Improving the predicted binding of an antibody Fv to a ribbon-helix-helix protein

The target is a bacterial ribbon-helix-helix domain-containing protein: MRKRSLTIAGHRTSIALEPPFWEALQSIADARKVSLPNLIAEIDETREDPNLSSAIRVFVLAWFRSAARA

The starting Fv, numbered sequentially along each chain, is: VH: QVQLVQSGAEVKKPGASVKVSCKAFGYTFTKYAIHWVRQAPGQGLEWVGWIFPKSGLAKYAQKFQGRVTMTRDTSISTAYMELSRLRSDDTAVYYCARSDSRSPVIYFDVWGQGTMVTVSS VL: DIQMTQSPSSVSASVGDRVTIACRASQDIISFLNWYQQRPGKAPQLLIYAADDLQSGVPSRFSGSGSGTDFTLTINSLQPEDFATYYCQQGLSEPLTFGGGTKLEIK

Folding the sequences together gives this model.
Amino acid sequence: MRKRSLTIAGHRTSIALEPPFWEALQSIADARKVSLPNLIAEIDETREDPNLSSAIRVFVLAWFRSAARA
Amino acid sequence: QVQLVQSGAEVKKPGASVKVSCKAFGYTFTKYAIHWVRQAPGQGLEWVGWIFPKSGLAKYAQKFQGRVTMTRDTSISTAYMELSRLRSDDTAVYYCARSDSRSPVIYFDVWGQGTMVTVSS
Amino acid sequence: DIQMTQSPSSVSASVGDRVTIACRASQDIISFLNWYQQRPGKAPQLLIYAADDLQSGVPSRFSGSGSGTDFTLTINSLQPEDFATYYCQQGLSEPLTFGGGTKLEIK
């Protein structure tokens, strides 16, 4: 588990994710041509899950499931 | 039942500004992003930008950066797009459209009816 | 920016024909390609998202295929109501971009 502090939509937020999820999230940010903080802000905006780290993991899963269908 | 209803047609002179509204019905306004897409007469579709209604965070295509502002009023489930320093080549139908922000693919499942903005001297 | 190129720009076909429309992305967009139908004077309507997923309420004669950079919309057994312009759109990255459109005319 790796904890990182990021500024998300103008707020300092501490996020804990396993290293493979940090790597995956960066790969998605690169593909979307957005910064990592901005990608997390997009996920945070519409999450139904009160746990941001959980919402991020679900998004990463959804991304790679969509990509694998290709 | 789910629909986006836009404000009426506008006629403007070069150099003016226009503000188009987009009111959402039949769904939770803060759960979907609102995009703006325009179509000049006889032309294709051009993405202008988007807004997240919950936070009000907006992002614009570089072509419009500095001339466009996207806002919303969550109390009335309404998004707005304002375009300033209008030119004749801004003449177009302006659509609002929503996307499901939980989807990794960005697609527009519901569109407003469009607002014609005509810029002429 | 990801450029989206559609071909042909227009096509004439008869009711009952099978029509295909191609869309090419300037770089790999995985399967993040969507198709819209626009009838004259109307807003676009979503037909297909994520290359091959049919939107609810869209007739099964519409189908999509492709991945990477090359994508196809197919209309089997063309109907009179299918007279419209069709647009592809990449849904991967900003700025979101559309193809130039394909006008389908029923002869």

All structures and effects on binding described here are computed predictions, and none has been measured.

The first variant is heavy-chain K31H in CDR-H1, where Lys31 forms a salt bridge with target Glu48. Against the starting design, which serves as the reference, the prediction classes it as affinity-neutral. His31 loses the bridge and only grazes target Thr46, so that charge pair probably contributes little. The reference keeps lysine.

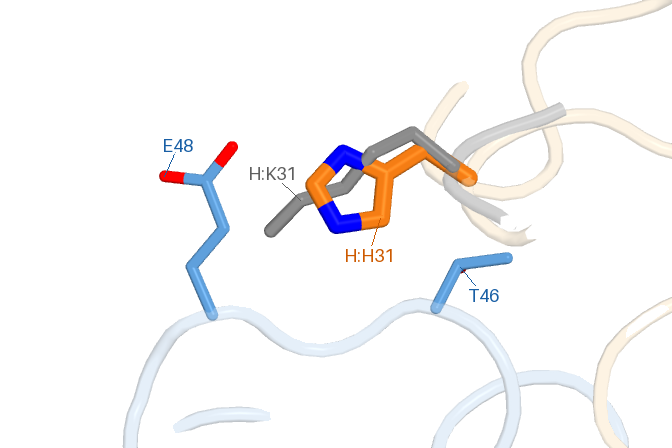
Heavy-chain K31H, with the old side chain in gray, the new one in orange, and target Thr46 and Glu48 in blue. The close-ups each come from a single predicted structure, whose polar contacts are dashed; the text goes by what most predictions agree on, which may be fewer bonds.

Light-chain F32L changes a CDR-L1 phenylalanine that rests against target Trp63 and Ser66. With leucine there, the modelled complex appears less stable than the reference, so the change is dropped. Leu32 cannot be placed reliably, but a plausible reading is that the tryptophan prefers a flat aromatic partner to a smaller, branched one.

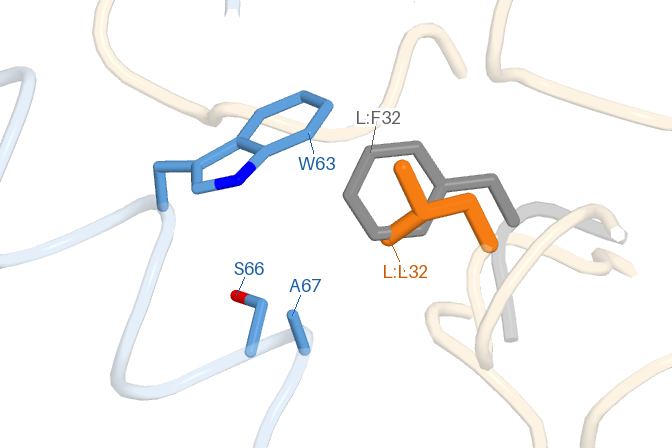
Light-chain F32L beside target Trp63, Ser66 and Ala67.

Heavy-chain K31S puts a short polar residue in place of the lysine that pairs with target Glu48. Once it is in the sequence, affinity is expected to be about the same, and it is not kept. Ser31 just brushes target Thr46, while heavy-chain Lys54 gains a hydrogen bond to the backbone of target Glu45. Again the salt bridge looks dispensable.

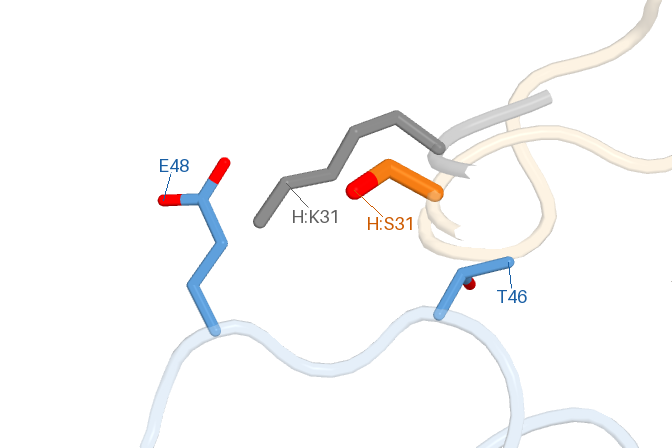
Heavy-chain K31S with target Thr46 and Glu48.

Light-chain F32Y adds a hydroxyl to the ring lying against target Trp63 and Ser66. Introduced into the reference, it produces a large predicted loss in binding, so Phe32 stays. The tyrosine has no dependable modelled position, which leaves the cause uncertain. The hydroxyl may lack room or be buried without a partner. Since tyrosine fares worse than leucine, an aromatic ring alone is evidently not enough.

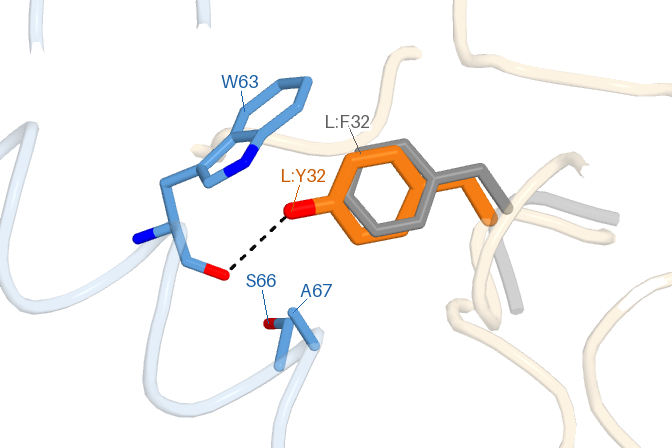
Light-chain F32Y beside target Trp63, Ser66 and Ala67.

Heavy-chain F52L sits in CDR-H2, where Phe52 leans on target Glu42 and Glu45. Predicted target engagement is greatly improved, and this variant becomes the reference. Leu52 keeps both contacts and also reaches target Ala41, suggesting that a branched aliphatic side chain fits this helix better than a rigid ring.

Contacts shift elsewhere too. Heavy-chain Lys31 trades its bridge with target Glu48 for a hydrogen bond to the backbone of target Arg47. Light-chain Glu94 gains a backbone-to-backbone hydrogen bond with target Arg32 and packing against target Val34. Heavy-chain Lys59 loses its salt bridge to target Glu42, and light-chain Ile30 comes away from target Trp63. The whole Fv seems to settle differently, so the benefit may extend beyond the leucine's own contacts.

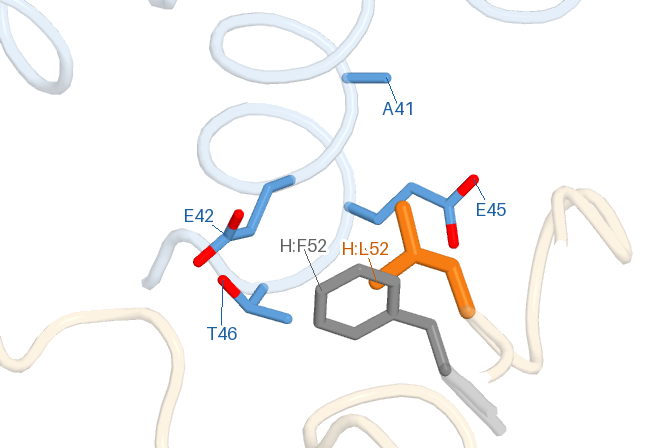
Heavy-chain F52L among target Ala41, Glu42, Glu45 and Thr46.

Heavy-chain S101G removes a CDR-H3 side chain that now touches target Glu42 and Thr46. The change is classed as affinity-enhancing in the prediction and joins F52L in the reference. Gly101 makes only faint contact with target Glu42, Thr46 and Phe59, so the contacts do not explain the gain. Glycine may relieve crowding or let the loop adopt a more comfortable backbone shape.

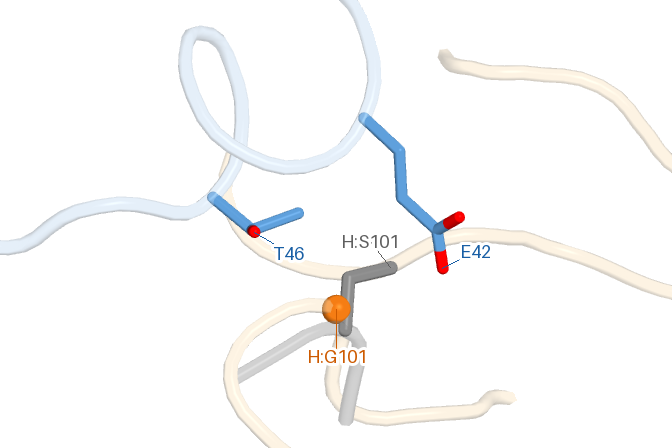
Heavy-chain S101G next to target Glu42 and Thr46.

Light-chain S93A takes the hydroxyl off a CDR-L3 serine lying against target Arg32 and Lys33. Carrying it, the computed complex looks as stable as the reference, which stays as it is. Ala93 touches the same two residues, so the hydroxyl seems to add little in this arrangement.

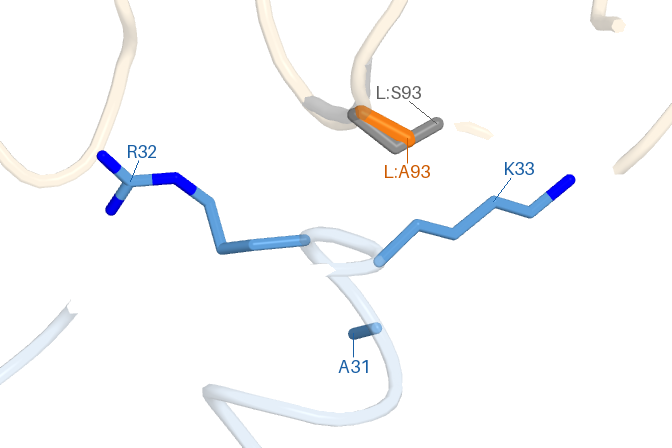
Light-chain S93A with target Ala31, Arg32 and Lys33.

Heavy-chain P104M replaces a CDR-H3 proline that nestles against target Ala62 and Trp63 and hydrogen bonds through its backbone to target Arg32. With methionine in place, affinity is predicted to be lower, and proline is retained. Met104 spreads over target Phe59, Ala62, Trp63 and Ser66, but the backbone bond disappears. So do the hydrogen bonds from heavy-chain Lys31 and light-chain Ser31 to the backbones of target Arg47 and Ser66, respectively. Proline probably holds a loop shape that is worth more than the added hydrophobic contact.

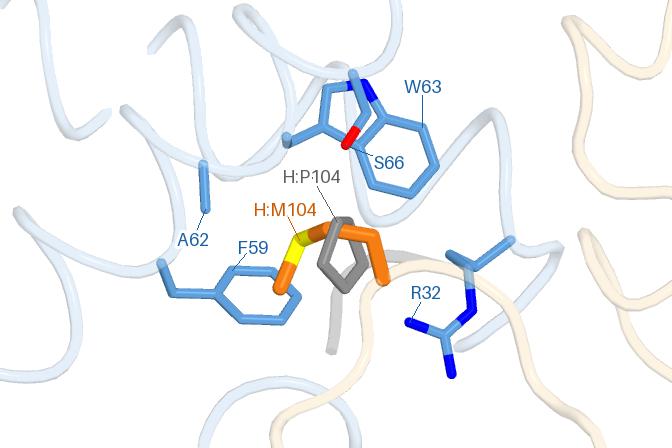
Heavy-chain P104M with target Arg32, Phe59, Ala62, Trp63 and Ser66.

Heavy-chain T30P alters a CDR-H1 threonine that scarcely reaches target Glu45. Added to the reference, it gives no net change in predicted binding and is left out. Pro30 makes the same marginal contact, as might be expected at the rim of an interface.

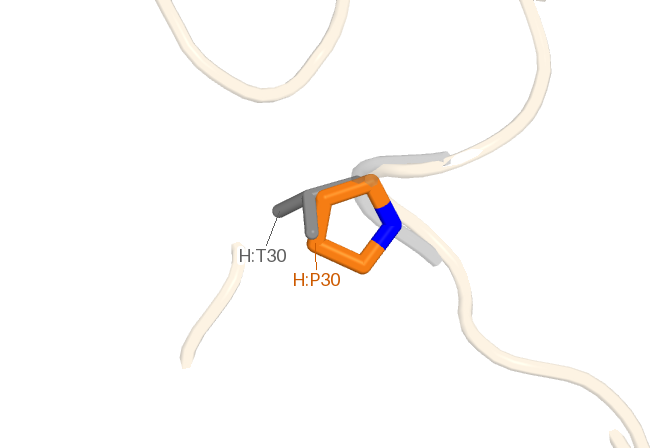
Heavy-chain T30P, with no target residue near enough to draw.

Light-chain S31N is in CDR-L1, where Ser31 hydrogen bonds to the backbone of target Ser66 and touches target Ala70. Modelled engagement is comparable to the reference, so serine remains. Asn31 reproduces both contacts, although neighbouring light-chain Phe32 loses its packing against target Ser66. Either small polar residue apparently serves.

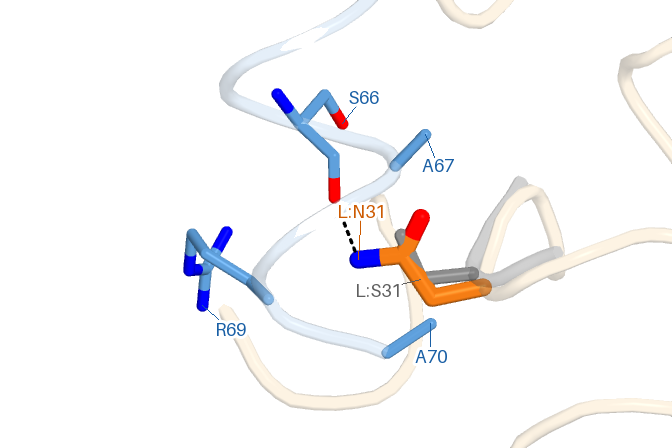
Light-chain S31N near target Ser66, Ala67, Arg69 and Ala70.

Heavy-chain A33V enlarges a CDR-H1 alanine that has no consistent contact with the target. It comes out as a predicted affinity-enhancing change and is carried forward with F52L and S101G. Val33 packs against target Glu42, probably filling a gap that alanine leaves open. Glutamate is charged at its tip, but its methylene groups offer a surface for nonpolar contact.

Meanwhile, light-chain Ser93 exchanges its packing against target Arg32 and Lys33 for a hydrogen bond to the backbone of target Ala31, and light-chain Ser31 loses its bond to target Ser66.

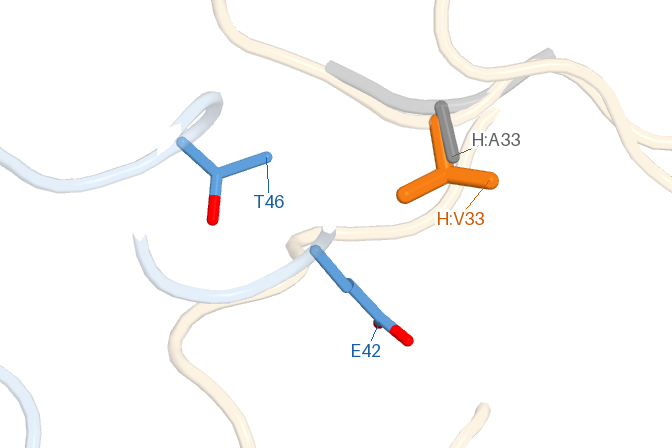
Heavy-chain A33V beside target Glu42 and Thr46.

Heavy-chain L52F restores the original phenylalanine where leucine contacts target Ala41, Glu42 and Glu45. With this change, the predicted complex appears far less stable than the reference, so leucine stays. Phe52 misses target Ala41, heavy-chain Val33 comes off target Glu42, and heavy-chain Lys31 and Lys59 lose their hydrogen bonds to the backbones of target Arg47 and Lys33, respectively. The preference for leucine thus holds in two backgrounds, supporting the idea that the ring keeps nearby residues from seating well.

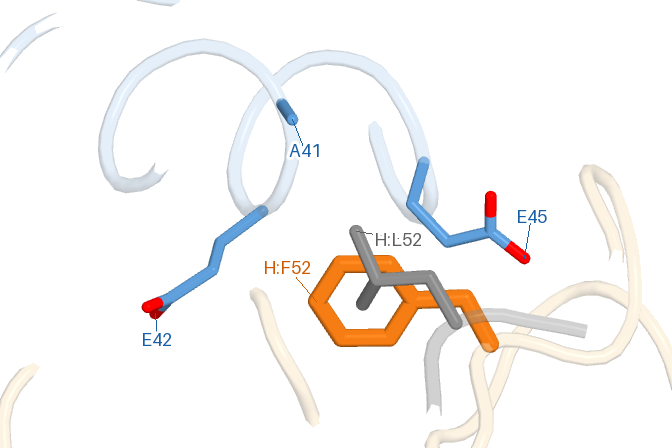
Heavy-chain L52F with target Ala41, Glu42 and Glu45.

Heavy-chain V33L lengthens the valine side chain resting on target Glu42. Once leucine is there, expected affinity is essentially unchanged, and the reference keeps valine. Leu33 makes the same contact, while light-chain Glu94 ends up close to the like charge of target Glu42. Reaching the target seems to be what counts here, and extra bulk brings no further benefit.

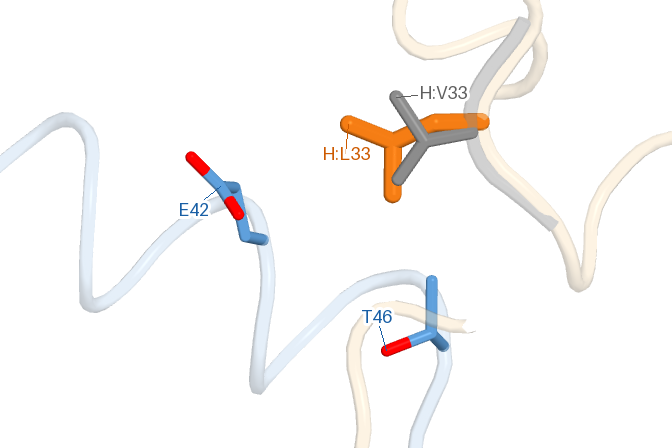
Heavy-chain V33L beside target Glu42 and Thr46.

Light-chain S93T adds a methyl group to the serine that now hydrogen bonds to the backbone of target Ala31. Placed in the reference, it yields no net change in computed binding and is not adopted. Thr93 preserves the bond and adds contact with target Lys33. Together with the earlier alanine variant, this suggests a position tolerant of small residues.

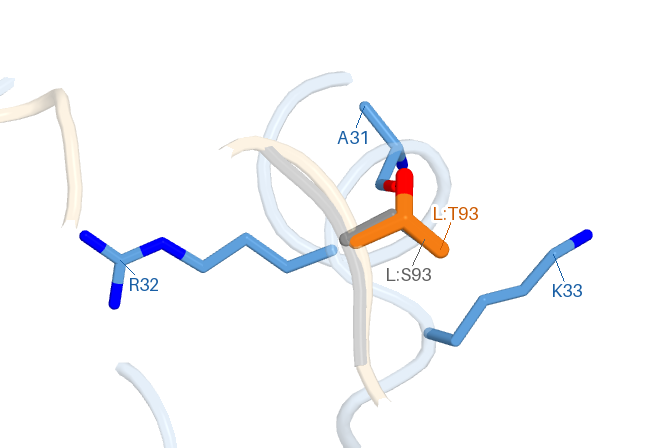
Light-chain S93T with target Ala31, Arg32 and Lys33.

Light-chain E94K reverses the charge of a CDR-L3 glutamate that touches target Val34 and shares a backbone-to-backbone hydrogen bond with target Arg32. Predicted engagement is reduced relative to the reference, so Glu94 stays. Lys94 keeps the backbone bond and forms a salt bridge with target Glu42, but leaves target Val34. On the heavy chain, Val33 loses its packing against target Glu42, Lys59 its bond to the backbone of target Lys33, and Ser103 its backbone bond to target Arg32. The new charge pair may draw the interface out of a better overall arrangement.

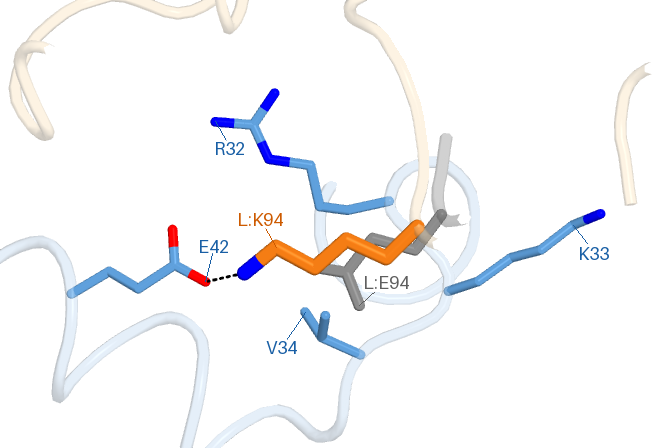
Light-chain E94K among target Arg32, Lys33, Val34 and Glu42.

Light-chain L92F puts a ring in CDR-L3, where leucine only skims target Ala31, Arg32 and Trp63. The prediction rates it affinity-neutral, and it is set aside. Phe92 packs against target Ala31 and Trp63, and light-chain Ser93 regains contact with target Arg32. The contacts do not show why this closer packing brings no gain.

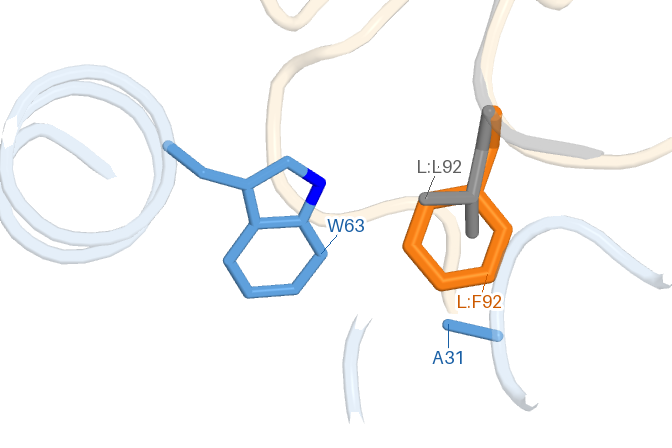
Light-chain L92F next to target Ala31 and Trp63.

Heavy-chain T30K brings a positive charge to the position where threonine lightly touches target Glu45. Carrying it, the modelled complex appears about as stable as the reference, so threonine is kept. Lys30 also just grazes that glutamate and forms no salt bridge, consistent with a position too peripheral to matter much.

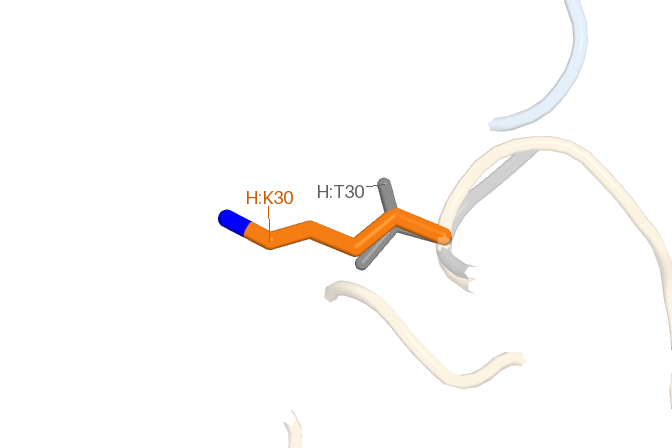
Heavy-chain T30K, with no target residue close enough to be shown.

The best design overall carries heavy-chain A33V, F52L and S101G with an unchanged light chain. It is predicted to bind far better than the start, and its interface is modelled with confidence.

Its sequence is: VH: QVQLVQSGAEVKKPGASVKVSCKAFGYTFTKYVIHWVRQAPGQGLEWVGWILPKSGLAKYAQKFQGRVTMTRDTSISTAYMELSRLRSDDTAVYYCARSDGRSPVIYFDVWGQGTMVTVSS VL: DIQMTQSPSSVSASVGDRVTIACRASQDIISFLNWYQQRPGKAPQLLIYAADDLQSGVPSRFSGSGSGTDFTLTINSLQPEDFATYYCQQGLSEPLTFGGGTKLEIK

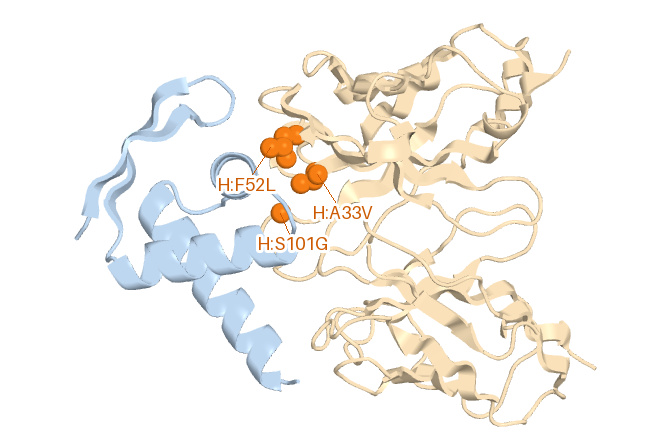
The whole final complex, with the target in pale blue, the binder in pale orange and the side chains that differ from the start as orange spheres.

For this target, the predictions favor a close fit against the helix bearing Ala41, Glu42, Glu45 and Thr46. Although that surface is acidic, the gains come from uncharged residues: leucine at heavy-chain position 52 above all, valine or leucine at heavy-chain 33, and glycine at heavy-chain 101. Around target Trp63, they favor keeping light-chain Phe32 and heavy-chain Pro104, and beside target Arg32 and Val34 they prefer light-chain Glu94 to lysine.

The final model also has salt bridges from heavy-chain Arg102 to target Glu48 and from light-chain Asp52 and Asp53 to target Arg69, plus hydrogen bonds from heavy-chain Lys54 and Ser55 to target Glu45, though no variant tests those residues. Heavy-chain positions 30 and 31 and light-chain positions 31, 92 and 93 accept the changes tried without predicted benefit. The predictions argue against phenylalanine at heavy-chain 52, leucine or especially tyrosine at light-chain 32, and changes such as heavy-chain P104M or light-chain E94K, which add local contacts while giving up hydrogen bonds across the interface.